How do you grip a surface where acidic side chains sit right beside aromatic ones? Carboxylates give up their water reluctantly and need polar partners in return, while rings invite close, nonpolar packing. Our target, an ATPase from Actinomycetes, poses both problems at one site, and our binder is a nanobody.

The target sequence, possibly one domain of the protein, is: MTTDFDRIEREIVIDASAQRVWDLVSEPGWYINDERITEHRIERDGDVAIVTDPTHGRFAFRTVTLDEPRYAAFRWHIDADDLDSSSTLVEFWITPAPSGVVLRVVESGFAALDEPEADRRSRFDDHSGGWTLELGLARKFLVGAAADA

The starting nanobody is: QVQLVETGGGLVQPGGSLRLSCTASGFDFDFGRMNWVRQAPGKGLEWLSGIHLLSGRTYYADSVKGRFTISRDNAKNTLYLQMNSLQPDDTAVYFCAKEPFVMAGSPGNIGGFAYWGQGTQVTVSS

A model of the two together, with the target as the first chain:
């Protein structure tokens, strides 16, 4: 189905409190990482955040919903220099688990991005692997640093 | 730490073929994008080809379309470049290169490549 390159869903169980997971995933672009969770330079203006990565440049996000500590949603624009550019919707859910929480991400809207189909498919492929990796980094960071306040 | 090691370079006559290999370690080879780049004597870097490691989708520069084929074997952590119909102006050092694991990379953007091999020399001459 051609629409199967429109939506990505991934989840991971994290042995940490909902609030610790929230403190990470409520930051726009927390997942712009190389090999580990890193601090990001973020410039905010209202619901817009510009995240700067030293290697890959600038990324623009718009906050849609912050329902602490359960749900966060952001628009991820394809062009950080044009806040009217098309975007995917990135959604995080944090729900209880027997030990800790389930962190779930859904990114959707790839097929409708205003860019050539080859670029839309490339972005979908990158993010399909990327969410698995970034959720793993999040768990490693949150569990490995649980004693740090 | 990410390591990339190219092999398979050498001397070949015009019209000949070579297959380059890039063995990778230090990251999950099932994810991200890998690339081939070359640098001819006295010239800048030229991106040649890229491949998404998971999907296998490929991209080529116009200068090598139809002559070069990128592929990979994820079980062996190895990227390949099959080069056919080689000409003297294909003489260069050939590098494999990778973006970091950041999801915002673009195909062909050399400035975004964070990891590079040492390169392997390809010389095409009679």
């Amino acid at each position: 189905m051609t629409t199967d390159f429109d939506r990505i869903e991934r989840e991971i169980v994290i042995d940490a409190s909902a609030q610790r997971v929230w403190d990470l995933v409520s930051e726009p672009g927390w997942y712009i990482n190389d090999e580990r969770i890193t601090e990001h330079r973020i410039e905010r203006d209202g619901d817009v955040a510009i995240v700067t990565d030293p290697t890959h440049g600038r990324f623009a996000f718009r906050t849609v919903t912050l329902d602490e500590p359960r749900y966060a949603a952001f628009r991820w624009h394809i062009d950080a220099d044009d806040l009217d550019s098309s975007s995917t919707l990135v959604e995080f859910w944090i729900t209880p688990a027997p030990s800790g929480v389930v962190l779930r991400v859904v990114e959707s809207g790839f097929a409708a991005l205003d860019e050539p189909e080859a670029d839309r498919r490339s972005r979908f492929d990158d993010h399909s692997g990327g969410w698995t990796l970034e959720l793993g980094l999040a768990r490693k960071f949150l569990v490995g640093a649980a004693a740090d306040a | 730490q990410v390591q990339l090691v190219e092999t398979g370079g050498g001397l070949v006559q015009p019209g000949g073929s070579l297959r380059l290999s890039c063995t990778a370690s230090g990251f999950d080879f099932d994810f991200g994008r890998m690339n081939w780049v070359r640098q001819a004597p006295g010239k800048g870097l030229e991106w040649l080809s890229g491949i998404h490691l998971l999907s296998g989708r490929t991209y080529y520069a116009d200068s090598v379309k139809g002559r070069f084929t990128i592929s990979r074997d994820n079980a062996k952590n190895t990227l390949y470049l099959q080069m056919n119909s080689l000409q003297p102006d294909d003489t260069a050092v050939y590098f494999c290169a990778k973006e970091p694991f950041v999801m915002a990379g673009s195909p062909g953007n050399i400035g975004g490549f964070a990891y590079w091999g040492q390169g392997t020399q390809v010389t095409v001459s009679s």

Nothing here is measured in a lab: the structures are computed, and so is every verdict on binding. Residues are numbered sequentially along each chain, with no antibody scheme. Each variant edits the best binder so far, which we call the incumbent.

## Variant 1: position 59

We begin in CDR2, where binder Tyr59 just grazes target Ser122. Consider p.Tyr59Phe, which is predicted to leave binding about the same. The new ring packs against Ser122 and binder Val102 meets target Gly130, but binder Tyr115 loses its hydrogen bond to target Asp34. These changes may cancel, and we keep the starting design.

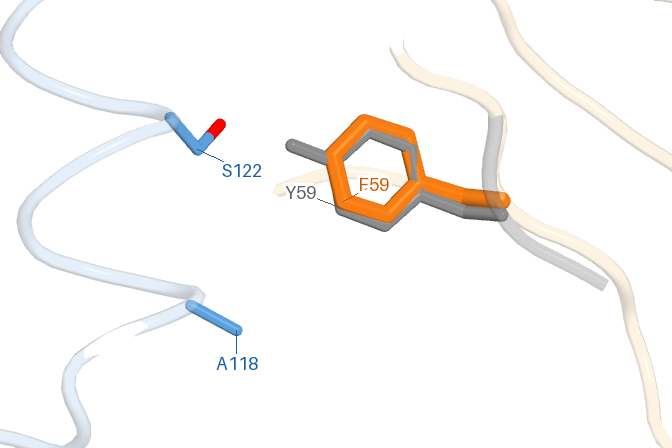
Here is p.Tyr59Phe, with the old side chain gray, the new one orange, and target Ala118 and Ser122 blue. These views use one predicted model apiece and draw its polar contacts as dashes; the text goes by what most predictions agree on, which may be fewer bonds.

## Variant 2: positions 57 and 102

Next comes p.Arg57Met/p.Val102Tyr. Binder Arg57 forms a salt bridge with target Asp125 while lying against the like-charged target Arg121; Val102, in CDR3, has no steady partner. Predicted engagement drops relative to the incumbent, and no reliable pose emerges. Losing the salt bridge or adding a bulky ring could be responsible, so neither takes the blame alone.

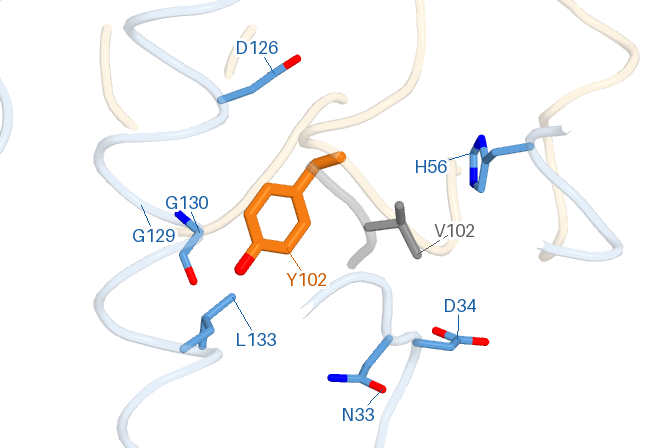
The p.Val102Tyr edit is laid onto the earlier pose, among target residues including His56, Asp126 and Gly130.

## Variant 3: position 115

The CDR3 edit p.Tyr115Phe removes the hydroxyl from a residue that hydrogen-bonds to target Asp34. In the model, this renders the binder no more or less sticky. Phe115 has no lasting contact, which suggests that the bond adds little, perhaps because water serves Asp34 equally well. Tyrosine stays.

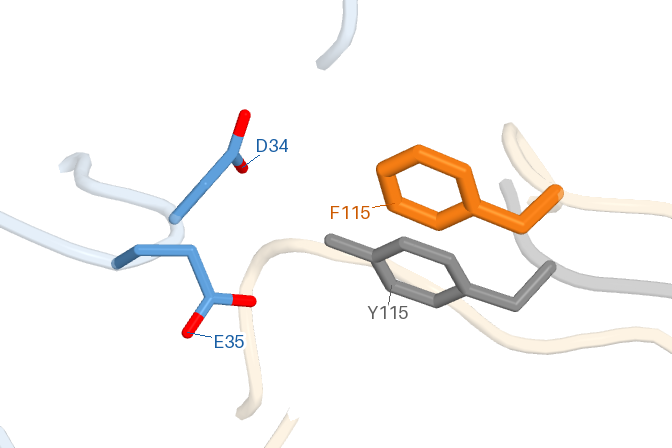
We see p.Tyr115Phe with target Asp34 and Glu35.

## Variant 4: position 52

In CDR2, p.His52Asn replaces a histidine that rests on target Asp125 and hydrogen-bonds to target Asp126. Versus the incumbent, this variant is predicted to bind better. Asn52 hydrogen-bonds to both the backbone and the side chain of Asp125, although binder Tyr115 loses its bond to target Asp34. The compact amide seems to fit this acidic helix well, and we carry it forward.

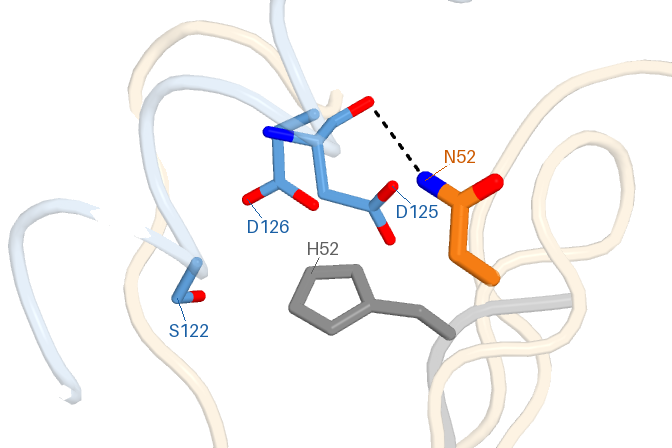
This view shows p.His52Asn with target Ser122, Asp125 and Asp126.

## Variant 5: positions 52 and 57

With p.Asn52Arg/p.Arg57Thr, we change two partners of target Asp125, one supplying hydrogen bonds and the other a salt bridge. By the model's reckoning, this is a weaker binder than the incumbent. Its placement is too uncertain to read contacts from. Arginine may be too long for position 52, or threonine too short to reach from 57, and we keep neither.

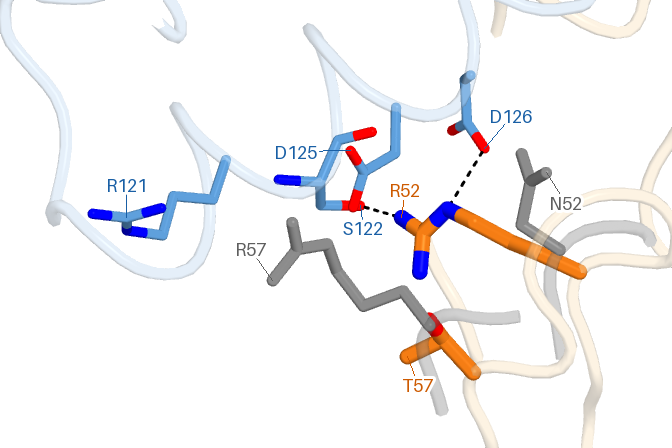
Target Arg121, Ser122, Asp125 and Asp126 accompany p.Asn52Arg/p.Arg57Thr.

## Variant 6: positions 102 and 106

Now take p.Val102Ile/p.Ser106Gly in CDR3. Val102 only brushes target Asp126, and Ser106 has no regular contact. Predicted binding improves, and both edits join the incumbent.

Ile102 packs against target Asp126 and Gly130, while Gly106 still has no partner. Binder Ser55 and Arg57 gain packing on target Asp125 and Ser122 respectively, though binder Phe31, Pro100 and Phe101 each lose some. The extra carbon may fill a gap, or glycine may relax the loop; we cannot separate the two.

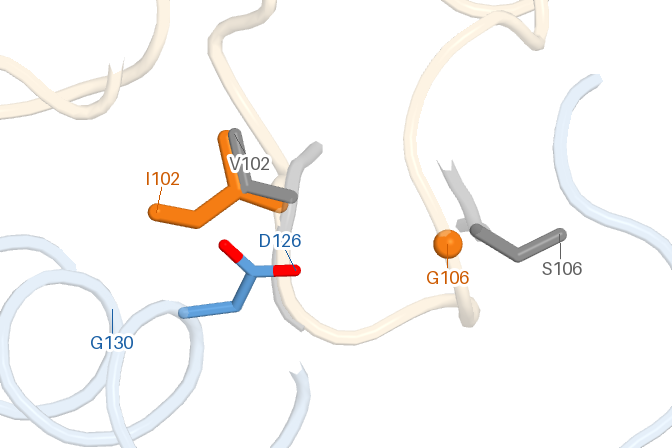
Here p.Val102Ile/p.Ser106Gly appears with target Asp126 and Gly130.

## Variant 7: position 101

The CDR3 edit p.Phe101Lys replaces a ring nestled against target Ile32, Asn33, His56 and Phe59. This one is expected to worsen binding. Lysine makes a salt bridge to target Asp53 and keeps much of the packing, but leaves Phe59, and binder Phe31 comes off target Thr132. The new ion pair probably does not repay the loss of the ring, so phenylalanine stays.

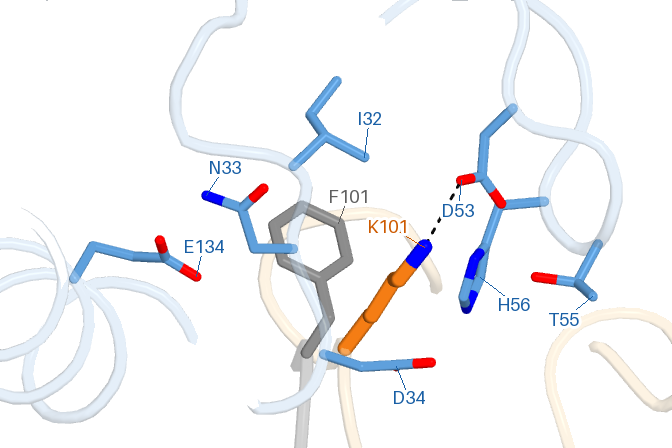
We see p.Phe101Lys among target residues including Ile32, Asp34, Asp53 and His56.

## Variant 8: position 103

Binder Met103 reaches among target Tyr31, Trp76, His127, Gly130 and Trp131, with a backbone hydrogen bond to His127. The effect of p.Met103Thr on computed engagement is a large reduction. The model cannot place the variant confidently, but a short, polar side chain would plausibly leave this aromatic pocket unfilled. We retain methionine.

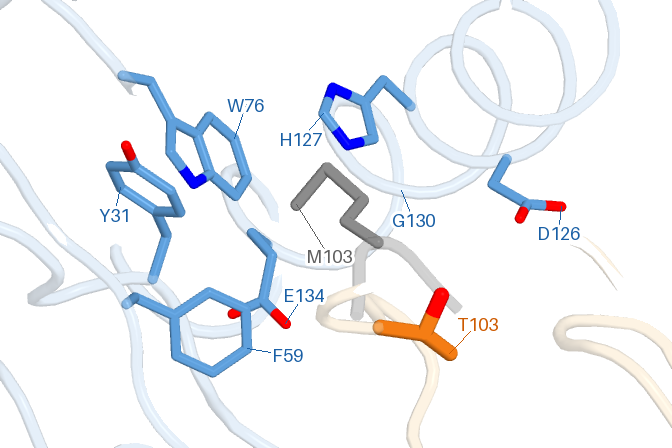
This is p.Met103Thr, with target residues including Tyr31, Trp76 and His127.

## Variant 9: positions 101 and 102

In p.Phe101Tyr/p.Ile102Glu, the ring beside target His56 and Phe59 gains a hydroxyl, and the residue against target Asp126 and Gly130 becomes acidic. Together they render the binder far less sticky in the prediction, with no dependable pose. Repulsion between glutamate and Asp126 is a reasonable suspect, though burying the hydroxyl could also cost something. The incumbent stands.

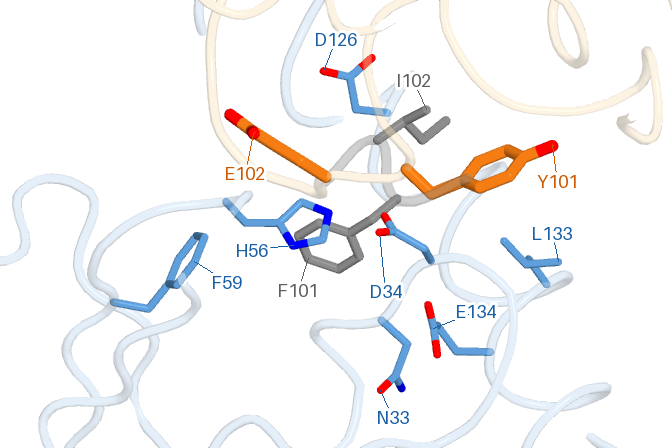
Here p.Phe101Tyr/p.Ile102Glu is drawn with target residues including His56, Phe59 and Asp126.

## Variant 10: position 54

Back in CDR2, p.Leu54Phe changes a leucine that leans on target Ser128. Against the incumbent, it is predicted to bind far better, and we adopt it.

Phe54 covers both Ser128 and target Gly129. Glycine leaves the helix backbone exposed, which likely suits a flat ring. Nearby, binder Asn52 and Ser55 hydrogen-bond to target Asp125, while binder Arg57 gives up its salt bridge there, so some benefit may come from rearranged neighbours.

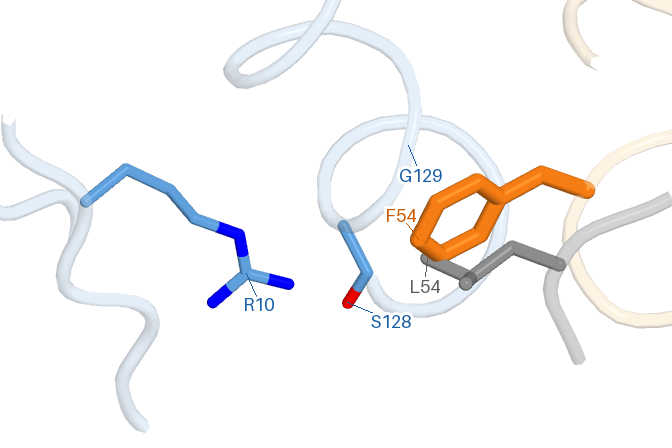
Target Arg10, Ser128 and Gly129 are shown with p.Leu54Phe.

## Variant 11: position 103

The edit p.Met103Leu swaps one nonpolar side chain for another, where methionine now touches target His127, Gly130 and Trp131. The model rates this a much weaker binder. Leucine keeps the backbone hydrogen bond and meets target Tyr31 and Trp76, but misses Trp131, and binder Tyr59 loses its hydrogen bond to target Ser122. Taken with threonine, this suggests a pocket that prefers a long, unbranched chain. Methionine stays.

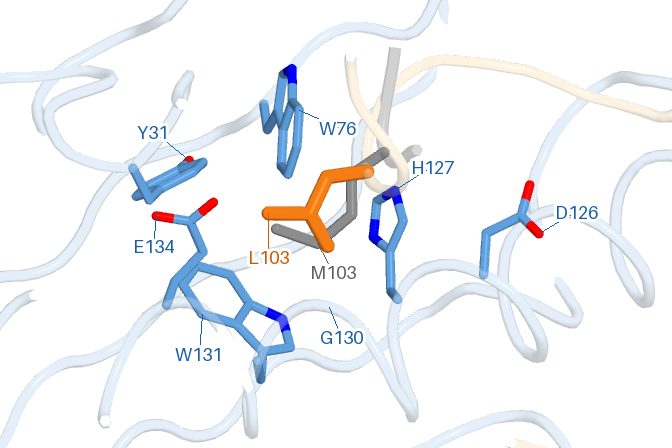
We see p.Met103Leu amid target residues including Tyr31, Trp76, His127 and Trp131.

## Variant 12: positions 100 and 104

Next is p.Pro100Gly/p.Ala104Gly. In CDR3, Pro100 sits against target Asp34, Thr55 and His56, and Ala104 against target His56 and Phe59. Modelled binding worsens sharply. Both glycines merely skim the target, and binder Asn52 loses its hydrogen bonds to target Asp125. Lost packing and a floppier loop may both contribute, and neither edit goes forward.

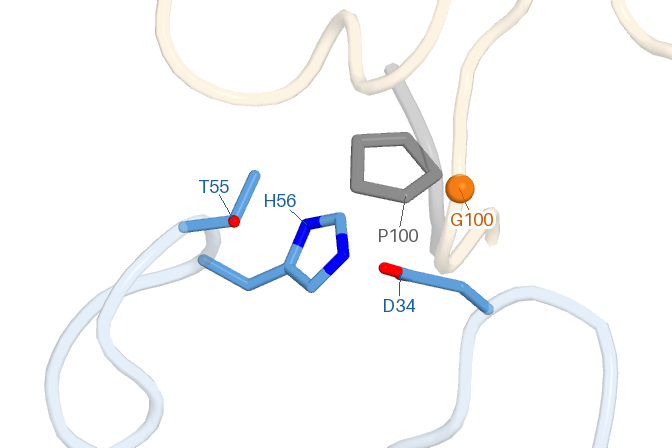
The p.Pro100Gly edit appears with target Asp34, Thr55 and His56.

## Variant 13: position 101

In the incumbent, Phe101 contacts target Tyr31, Ile32, His56 and Phe59, with a backbone hydrogen bond to His56. Consider p.Phe101Met, which is predicted to weaken binding greatly. Methionine abandons those partners and settles against target Leu133. Being nonpolar is apparently not enough here, and we keep the ring.

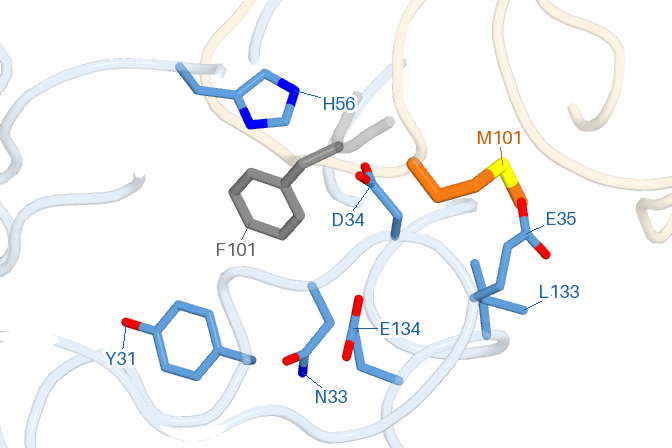
This view shows p.Phe101Met with target residues including Tyr31, His56 and Leu133.

## Variant 14: position 101

With p.Phe101Val, a small branched side chain faces that same cluster of target residues. Computed engagement falls far below the incumbent's. Valine still touches target Ile32 and His56, but loses Tyr31, Phe59 and the backbone hydrogen bond. It probably cannot span the space that the ring fills, so we set it aside.

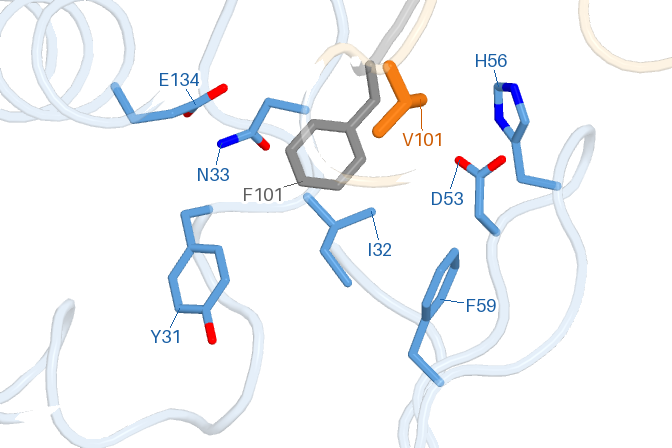
Here is p.Phe101Val with target residues including Tyr31, Ile32, His56 and Phe59.

## Variant 15: position 107

Further along CDR3, p.Pro107Asn replaces a proline that only grazes target Ser122. The edit renders the modelled binder much less sticky. Asparagine grazes Ser122 too, so the contacts do not explain the result. Proline may help hold the loop's shape, and it stays.

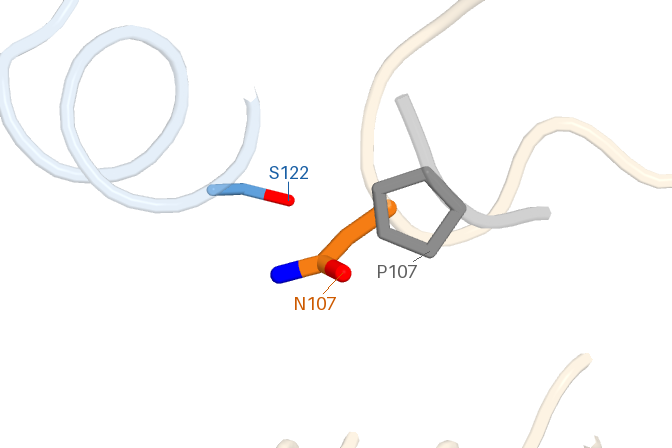
Target Ser122 is drawn beside p.Pro107Asn.

## Variant 16: positions 100 and 101

The pair p.Pro100Gly/p.Phe101Gly removes the proline lying on target Asp34, Thr55 and His56, along with the ring touching target Tyr31, Ile32, His56 and Phe59. Versus the incumbent, it is predicted to bind far worse, and it has no trustworthy pose. The loop probably loses both packing surface and stiffness. The incumbent is unchanged.

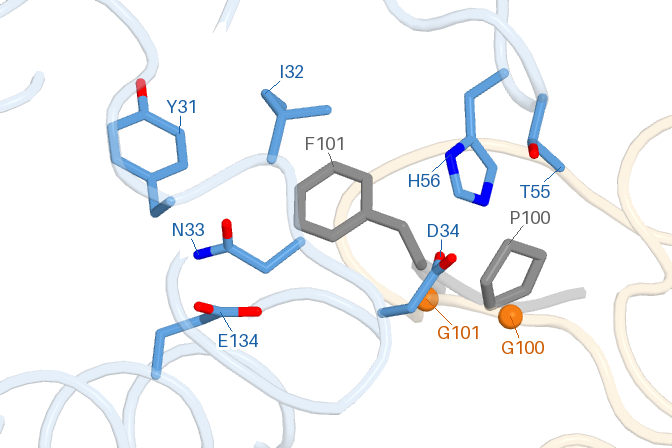
We see p.Pro100Gly/p.Phe101Gly with target residues including Tyr31, Ile32, Thr55 and His56.

## What this target wants

The best design overall carries p.His52Asn/p.Leu54Phe/p.Val102Ile/p.Ser106Gly. It is predicted to bind far better than the start, with a confidently modelled interface.

Its sequence is: QVQLVETGGGLVQPGGSLRLSCTASGFDFDFGRMNWVRQAPGKGLEWLSGINLFSGRTYYADSVKGRFTISRDNAKNTLYLQMNSLQPDDTAVYFCAKEPFIMAGGPGNIGGFAYWGQGTQVTVSS

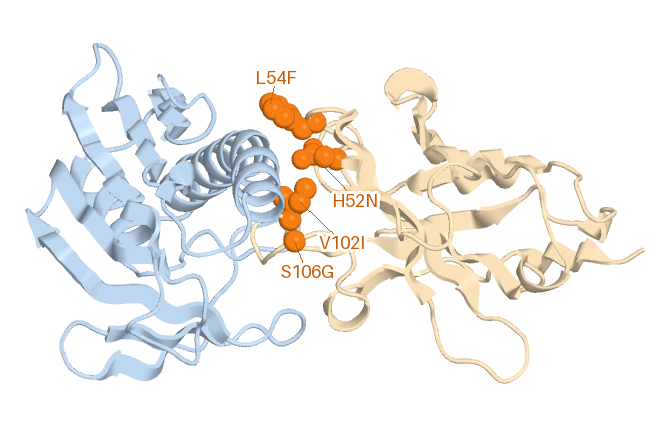
The whole complex shows the target in pale blue and the binder in pale orange, with side chains that differ from the start as orange spheres.

So how do we grip this surface? In the binder's CDR3, the predictions favor closely fitted nonpolar side chains: phenylalanine at 101 against target His56 and Phe59, and unbranched methionine at 103 reaching target Trp131. They also favor keeping binder Pro100, Ala104 and Pro107, though the first two are tested only in combinations. Isoleucine at 102 and glycine at 106 are supported as a pair.

In CDR2, they favor a compact hydrogen-bonding asparagine at 52 for target Asp125, and an aromatic ring at 54 over target Ser128 and Gly129. Binder Arg33, paired with target Asp126, and binder Phe31, against target Thr132, also line the interface but are never edited. The hydroxyls of binder Tyr59 and Tyr115 seem dispensable, at least in the starting design.

The predictions argue against giving up the ring at 101, even for a salt bridge, against branching at 103, and against stripping the contacting CDR3 residues down to glycine. More tentatively, since these edits come in pairs, they discourage an acid or a bulky ring at 102, arginine at 52, and replacing binder Arg57.